Fitting a helical minibinder to an SH2 domain-containing protein

This site asks a binder to handle two kinds of chemistry at once. Leucine, isoleucine, methionine and proline offer oily surfaces to cover, while nearby histidines, glutamines and backbone groups need polar partners if they lose their water. The target is an SH2 domain-containing protein from Strongyloidea, and the binder is a 78-residue minibinder.

Target sequence: MVNHYASAVTVQVSASKTPPHRRVSLLERIVRSHPIWYLQHLGRPAATHLLKQMEPGNFIVRSSSKPGCMAISVRLPNEHEALTDHYIVQYGARGNVIRLESSPYSFSSLPLLIEHYCLHPEELQICLCLPYAVLACQTTKELQSLALLGQGKCVVEV

Starting binder sequence: MSIEEYKDEFEEVEESASDFIFLAKLNGISKETGLKSYSNLLDDIIKANKDDDDDDDEEIEKLKKKYVDSFKKELDKQ

Predicted starting complex, target first:
């Protein structure tokens, strides 16, 4: 699933020579940075220790000990006593409806769920926020290069 | 938890070591802080799984040091 996104985007790079005023959308940043925030080998303790060293709103989507679920771990603002919070992500019976546990909001894909919570905190204590390195990218090519470093590829532009 | 079960837990965490190093680097976290954070992660896993039996403490700490040293070698390559 992740590799499909990366492969398709990489093939289409040549069209990105358009003028620099063309902005990379939030959704495109989320999709293209998937290897950076989607880390299924990380458990809750690893995510917690990493997030303590990251910026408020930064997040990791990871495995959950709850069968059939994932989790989103989020760095909380510094004024909180607990520096992280964790939310269970549920899939519908057919895997095509995704939502936070007990949330009234459901989505057709993980990137759309993340986009929503980047823009609207809703039941979260803070909006999700992509890492600064991702937000600082000005072009699709920069995003692709950064995401490849997350996969352990040889691209080194960042 | 037996020493072999701790080894399984630490190896599962080690599978994420490259992700851990990459995210730390991406966010400007120093190698020193990253190493300390990884060591603390292993300590928290030990705490979470420790039985009342004290016989394994020295052996568990020796095992932890092996994985911290392995992580440090990988970290220093970056």

All structures and binding outcomes here are predicted rather than measured. Each round mutates the best design so far, called the parent, and is judged against it.

Round 1. The binder's first helix receives E15→N, S16→T and F20→I. E15 grazes target H41, S16 rests on target L42, and F20 lies against target L50. The predicted outcome for binding is a steep decline, and the parent stays. No reliable bound arrangement emerges. Two side chains that branch near the backbone may fit this stretch poorly, but no single mutation can be blamed.

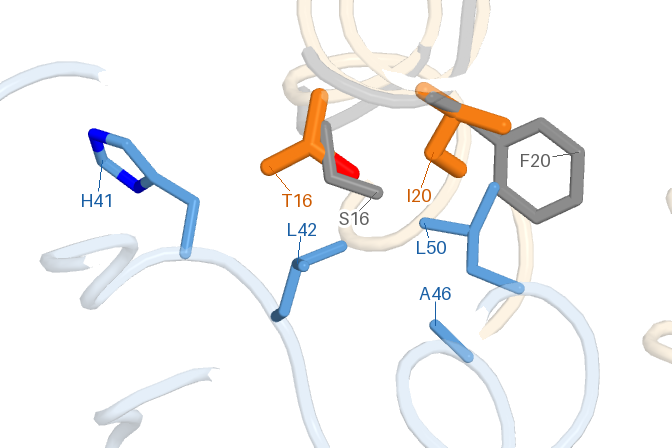
S16→T and F20→I overlaid on the parent's pose near target H41, L42, A46 and L50, with old side chains gray, new ones orange and target residues blue. Only one of the repeated predictions is pictured each time, with dashes for its possible hydrogen bonds; the discussion ignores those that don't recur across predictions.

Round 2. L26→F alters a first-helix residue that sits among target I36, P131, A133 and L146. Taken alone, this variant is predicted to bind more tightly, and it becomes the parent. F26 keeps the same neighbors, while binder L23 gains contact with target M54. The ring may change how the helix settles on this nonpolar patch.

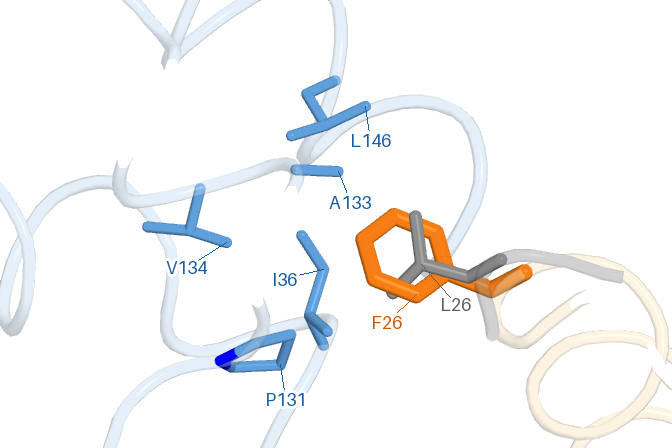
L26→F among target I36, P131, A133 and L146.

Round 3. F20→Y, N27→A and N40→D come together. F20 touches target L50, N27 meets target M54, and N40, on the second helix, skims target H49. When these are applied, modelled binding weakens sharply, so none is kept. The variant cannot be placed with confidence. Burying tyrosine's hydroxyl beside a leucine could be costly, though its effect is not isolated.

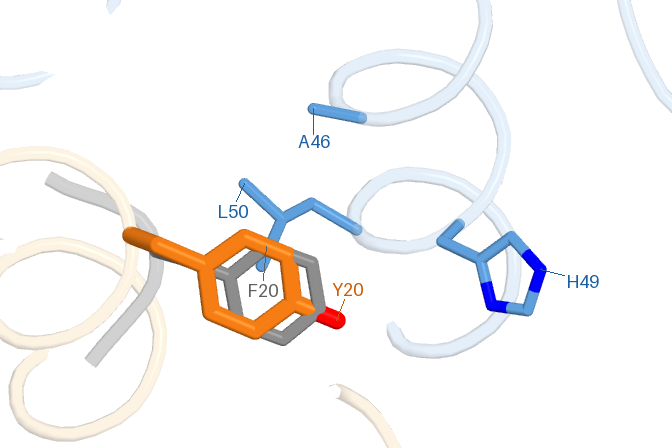
F20→Y beside target A46, H49 and L50.

Round 4. D44→E lengthens a second-helix side chain that hydrogen-bonds to target H49. The computed outcome for binding is a large decline, and D44 remains. The model finds no convincing complex. Since both residues carry the same charge, reach is the likely issue: an extra methylene may put the carboxylate out of line with the histidine.

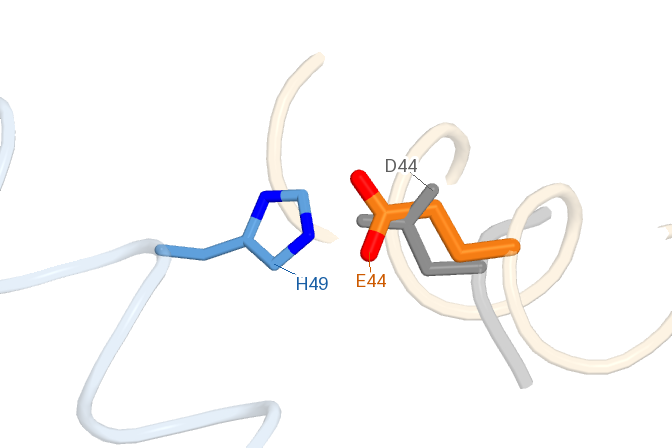
D44→E next to target H49.

Round 5. F26→I replaces the ring lying against target I36, P131, A133 and L146. On its own, this mutation is expected to tighten binding, and it is carried forward. I26 touches target P131 and L146, so broader contact does not explain the gain. Its compact, branched shape may simply seat more comfortably.

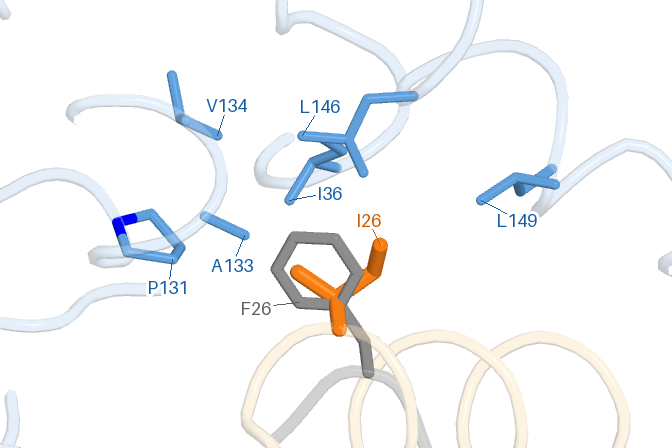
F26→I among target I36, P131, A133, L146 and L149.

Round 6. The mutations are F20→E, L23→M and L41→A. F20 covers target L50; L23 reaches target I36, L39, L50 and I60; and L41 leans on target P45, A46 and H49. With all three applied, predicted binding weakens greatly, and the parent stands. No dependable pose is found. Putting charge against a leucine while trimming the second helix's packing plausibly undermines both helices' hold.

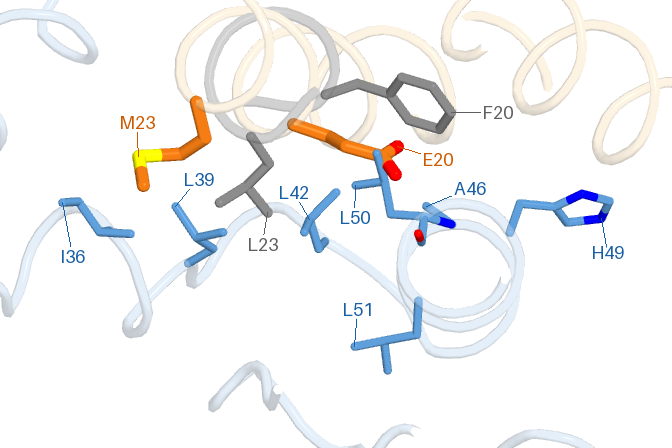
L23→M and F20→E overlaid on the parent's pose near target I36, L39, A46 and L50.

Round 7. N40→D is made by itself, at a residue that only brushes target H49. The predicted outcome for binding is essentially no change, and the parent keeps N40. Aspartate touches the histidine just as lightly, which may be why the added charge matters little in this parent.

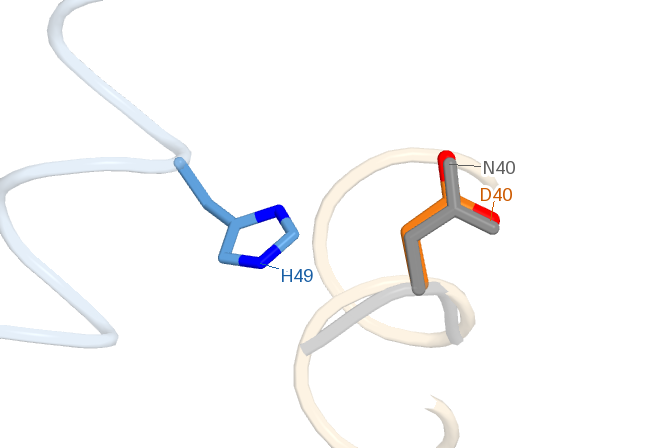
N40→D near target H49.

Round 8. D19→Q and N27→T both alter the first helix, where D19 lies against target L39 and L42, and N27 against target M54. This variant is predicted to bind more tightly than the parent and replaces it. Q19 keeps both leucine contacts, adds target H41 and hydrogen-bonds to its backbone, while T27 touches target M54 and P131. Binder F20, F22 and I26 also pick up target A46, P35 and L149, respectively. Glutamine's longer reach and ability to donate a hydrogen bond may help, but the credit belongs to the pair.

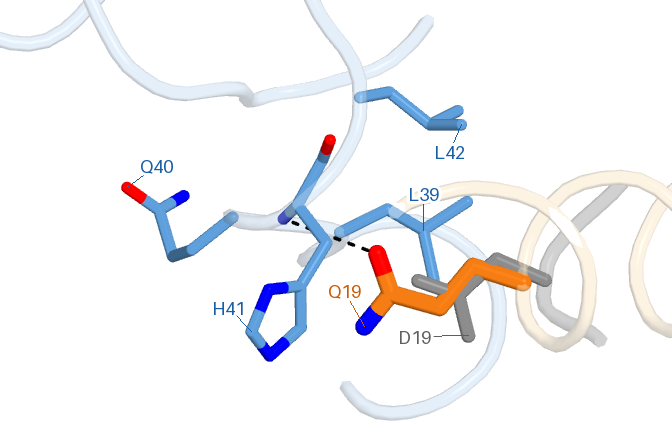
D19→Q beside target L39, Q40, H41 and L42.

Round 9. Q19→G, F22→E and T27→F are combined. Q19 holds the target loop around H41, F22 spans target P35, I36, L149 and G150, and T27 meets target M54 and P131. Once these are applied, binding is expected to weaken severely, and they are dropped. The complex is left uncertain. A lost hydrogen bond, a charge on an oily patch and crowding by the new ring are all possible causes.

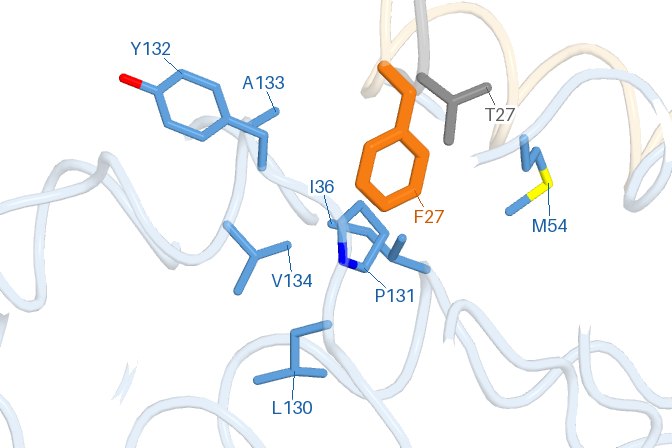
T27→F overlaid on the parent's pose near target M54, P131 and A133.

Round 10. E15→R reverses the charge of a residue in only glancing contact with target H41. The modelled outcome for binding is a large decline, so E15 stays. R15 finds no consistent partner on the target. The contacts do not explain so large a loss, although longer-range electrostatics might.

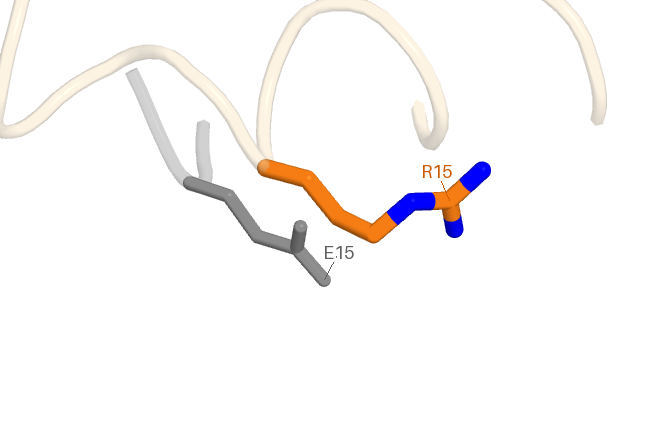
E15→R, with no target residue close enough to be drawn.

Round 11. N40→D is tried in the present parent, where N40 still skims target H49. Taken alone, it is now predicted to bind far less tightly and is not kept. D40 remains marginal, and binder S37 gains a hydrogen bond to the backbone of target H49. However, binder S16 loses target H41 and L42, and binder Q19 loses its backbone hydrogen bond. The binder may tip toward its second helix, which would explain how a previously neutral mutation becomes costly.

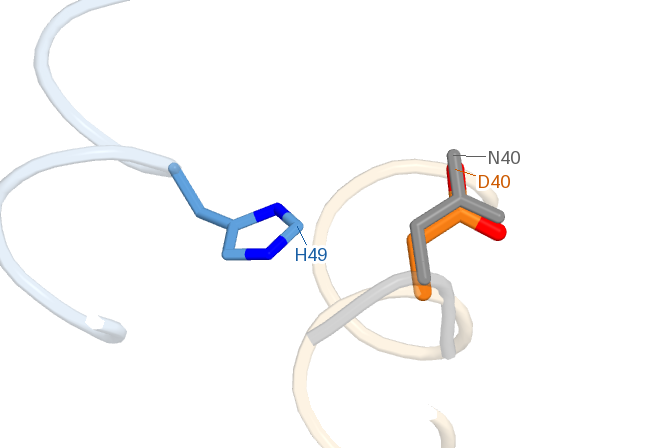
N40→D alongside target H49.

Round 12. S16→G removes a small side chain resting on target H41 and L42. When it is applied, computed binding weakens greatly, and S16 is retained. Glycine hardly reaches either residue, and binder I26 loses target L149. Lost packing and a more flexible helix probably both contribute.

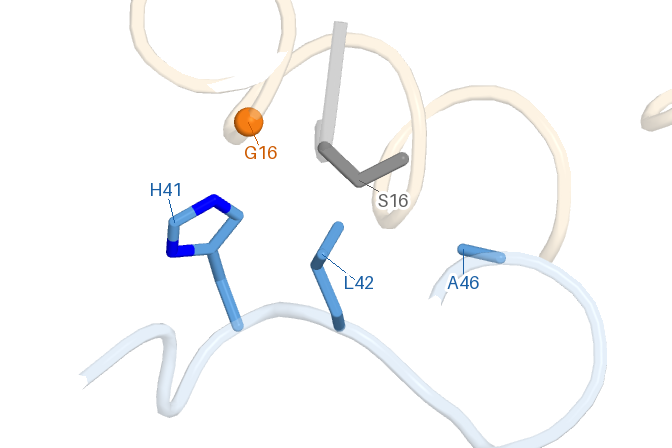
S16→G near target H41, L42 and A46.

Round 13. The binder receives F20→N, F22→V and I29→V. F20 covers target A46 and L50; F22 covers target P35, I36, L149 and G150; and I29, in the binder's loop, touches target Q53. The predicted outcome for binding is a steep decline, leaving the parent in place. No trustworthy pose results, perhaps because all three mutations remove nonpolar surface.

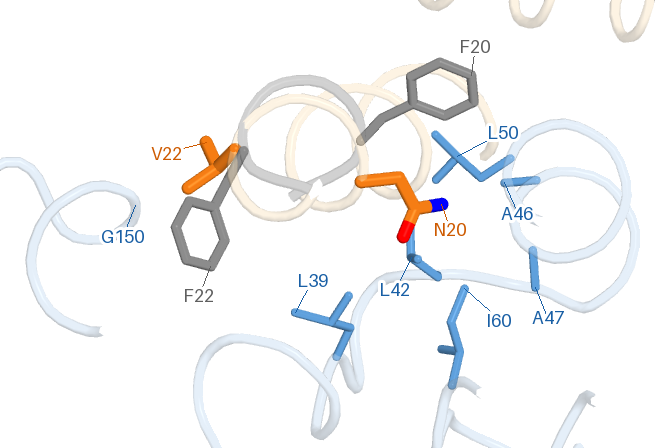
F20→N and F22→V overlaid on the parent's pose near target L39, A46, L50 and G150.

Round 14. S16→G is paired with N40→D, changing the binder's contact with target H41 and L42 and its light touch on target H49. The variant is expected to bind much less tightly than the parent and is discarded. Its position on the target is unresolved. The loss agrees with each mutation's separate result in this parent.

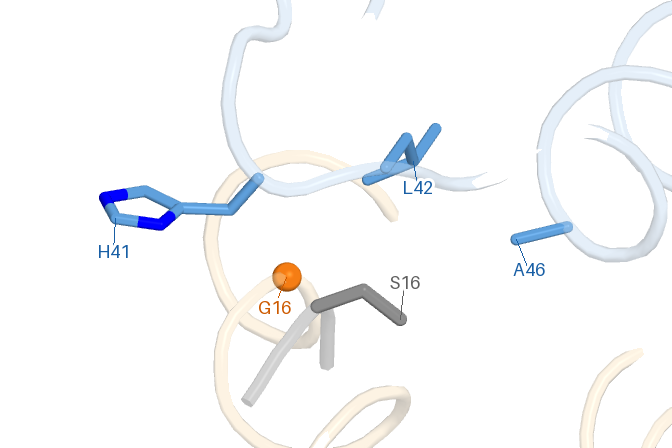
S16→G beside target H41, L42 and A46.

Round 15. A24→L enlarges a residue that just reaches target L50, and I26→L reshapes one lying on target I36, L146 and L149. With both applied, predicted binding weakens sharply, and the parent is unchanged. There is no reliable complex to inspect. Earlier rounds favored isoleucine over leucine at binder position 26, and L24 may add crowding.

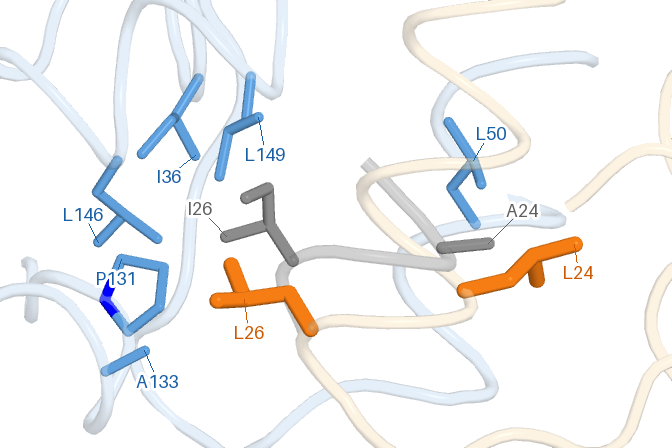
I26→L and A24→L near target I36, L50, L146 and L149.

Round 16. The mutations are K25→R, T27→L and N40→A. K25 has no regular target partner, T27 touches target M54 and P131, and N40 grazes target H49. The computed outcome for binding is a decline, and none is adopted. R25 meets target G150 and G152 and hydrogen-bonds to the G150 backbone, while L27 keeps only target M54. Binder F22 trades target L149 for A147 and Q151, binder Q19 loses target L42, and binder T33 loses target Q53. The new contacts may come at the expense of more useful ones.

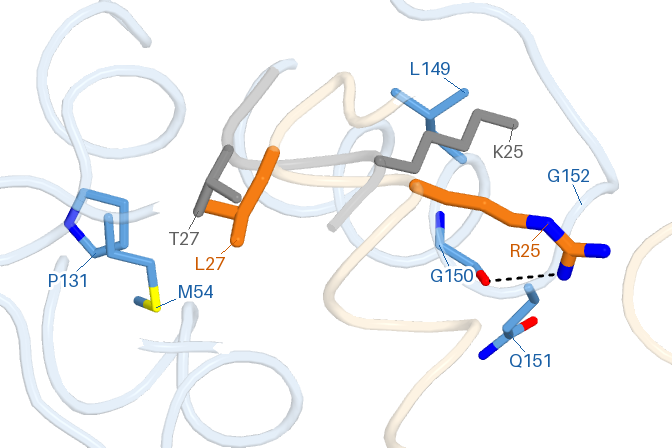
K25→R and T27→L near target M54, P131, G150 and G152.

Round 17. E15→K accompanies F22→V. E15 brushes target H41, and F22 lies across target P35, I36, L149 and G150. Together they are predicted to make binding far less tight, so the parent stays. The model settles on no clear pose. Either could be responsible, since a positive residue at binder position 15 has already fared poorly and valine covers less than a ring.

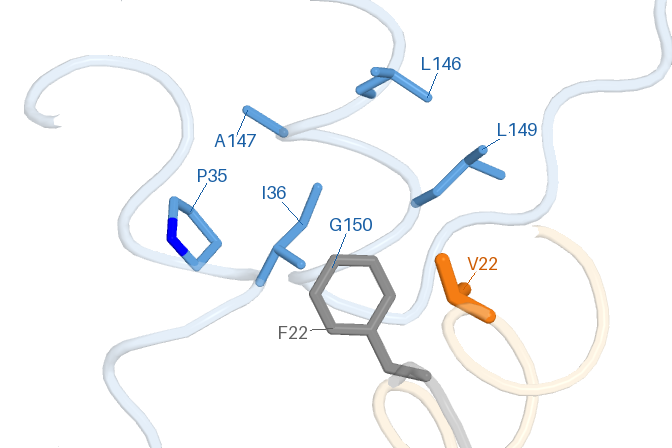
F22→V among target P35, I36, L149 and G150.

Round 18. I29→L and N40→S change the binder's loop contact with target Q53 and its faint contact with target H49. When they are applied, binding is expected to weaken greatly, and neither is kept. The bound arrangement is uncertain, so contacts cannot explain why such mild substitutions cost so much.

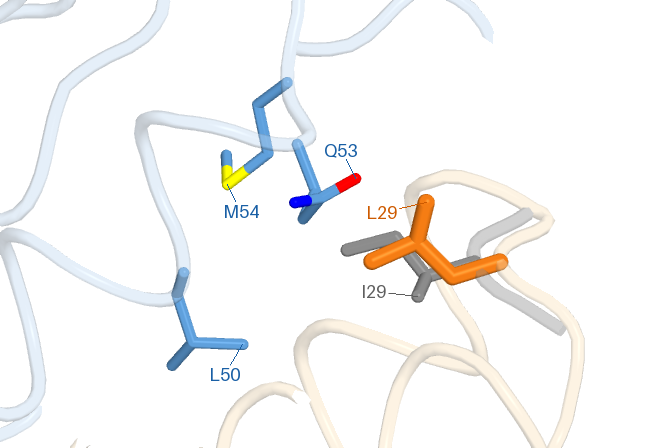
I29→L overlaid on the parent's pose near target L50, Q53 and M54.

Round 19. The binder receives L23→A, T27→N and N40→D. L23 touches target L39, L50, M54 and I60; T27 meets target M54 and P131; and N40 skims target H49. The predicted outcome for binding is an improvement, and all three are carried forward. A23 retains only target L50, N27 and D40 keep their predecessors' contacts, and binder Q19 gains a hydrogen bond to the backbone of target Q40. A smaller residue at binder position 23 may let the helix settle closer to that loop, though no variant tests this separately.

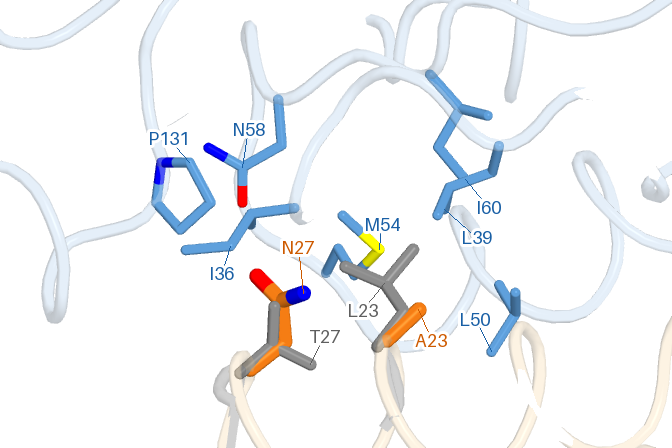
L23→A and T27→N near target L39, L50, M54, I60 and P131.

The best design overall comes from round 19. It differs from the start by D19→Q, L23→A, L26→I and N40→D, and it is predicted to bind far better, with a confidently modelled interface.

Final binder sequence: MSIEEYKDEFEEVEESASQFIFAAKINGISKETGLKSYSDLLDDIIKANKDDDDDDDEEIEKLKKKYVDSFKKELDKQ

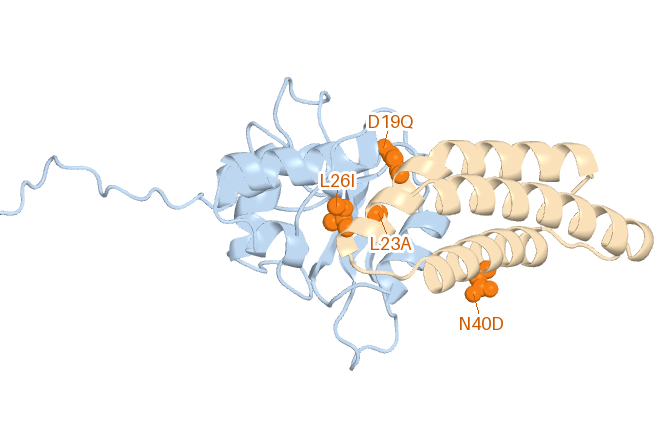
The whole final complex, with the target pale blue, the binder pale orange and side chains that differ from the start as orange spheres.

The predictions favor a first helix that combines fitted nonpolar packing with hydrogen bonds to the target's backbone. Binder F20 covers target A46 and L50, and binder F22 covers target P35, I36, L149 and G150. Every variant replacing either ring fares poorly, although always alongside other mutations. At binder position 26, single mutations favor isoleucine over phenylalanine, and phenylalanine over leucine. Glutamine at binder position 19 reaches the backbone of target Q40 and H41, and alanine suffices at 23, but both are supported only in combinations. Binder position 27 accommodates a modest polar residue, asparagine or threonine.

Around this center, the predictions favor keeping binder S16 against target H41 and L42, binder I29 against target Q53, binder L41 against target P45, A46 and H49, and the short carboxylate of binder D44 paired with target H49. In the binder, they disfavor positive charge at 15, glycine at 16 and a longer acid at 44. Aspartate at 40 depends on its context and needs judging afresh in each parent.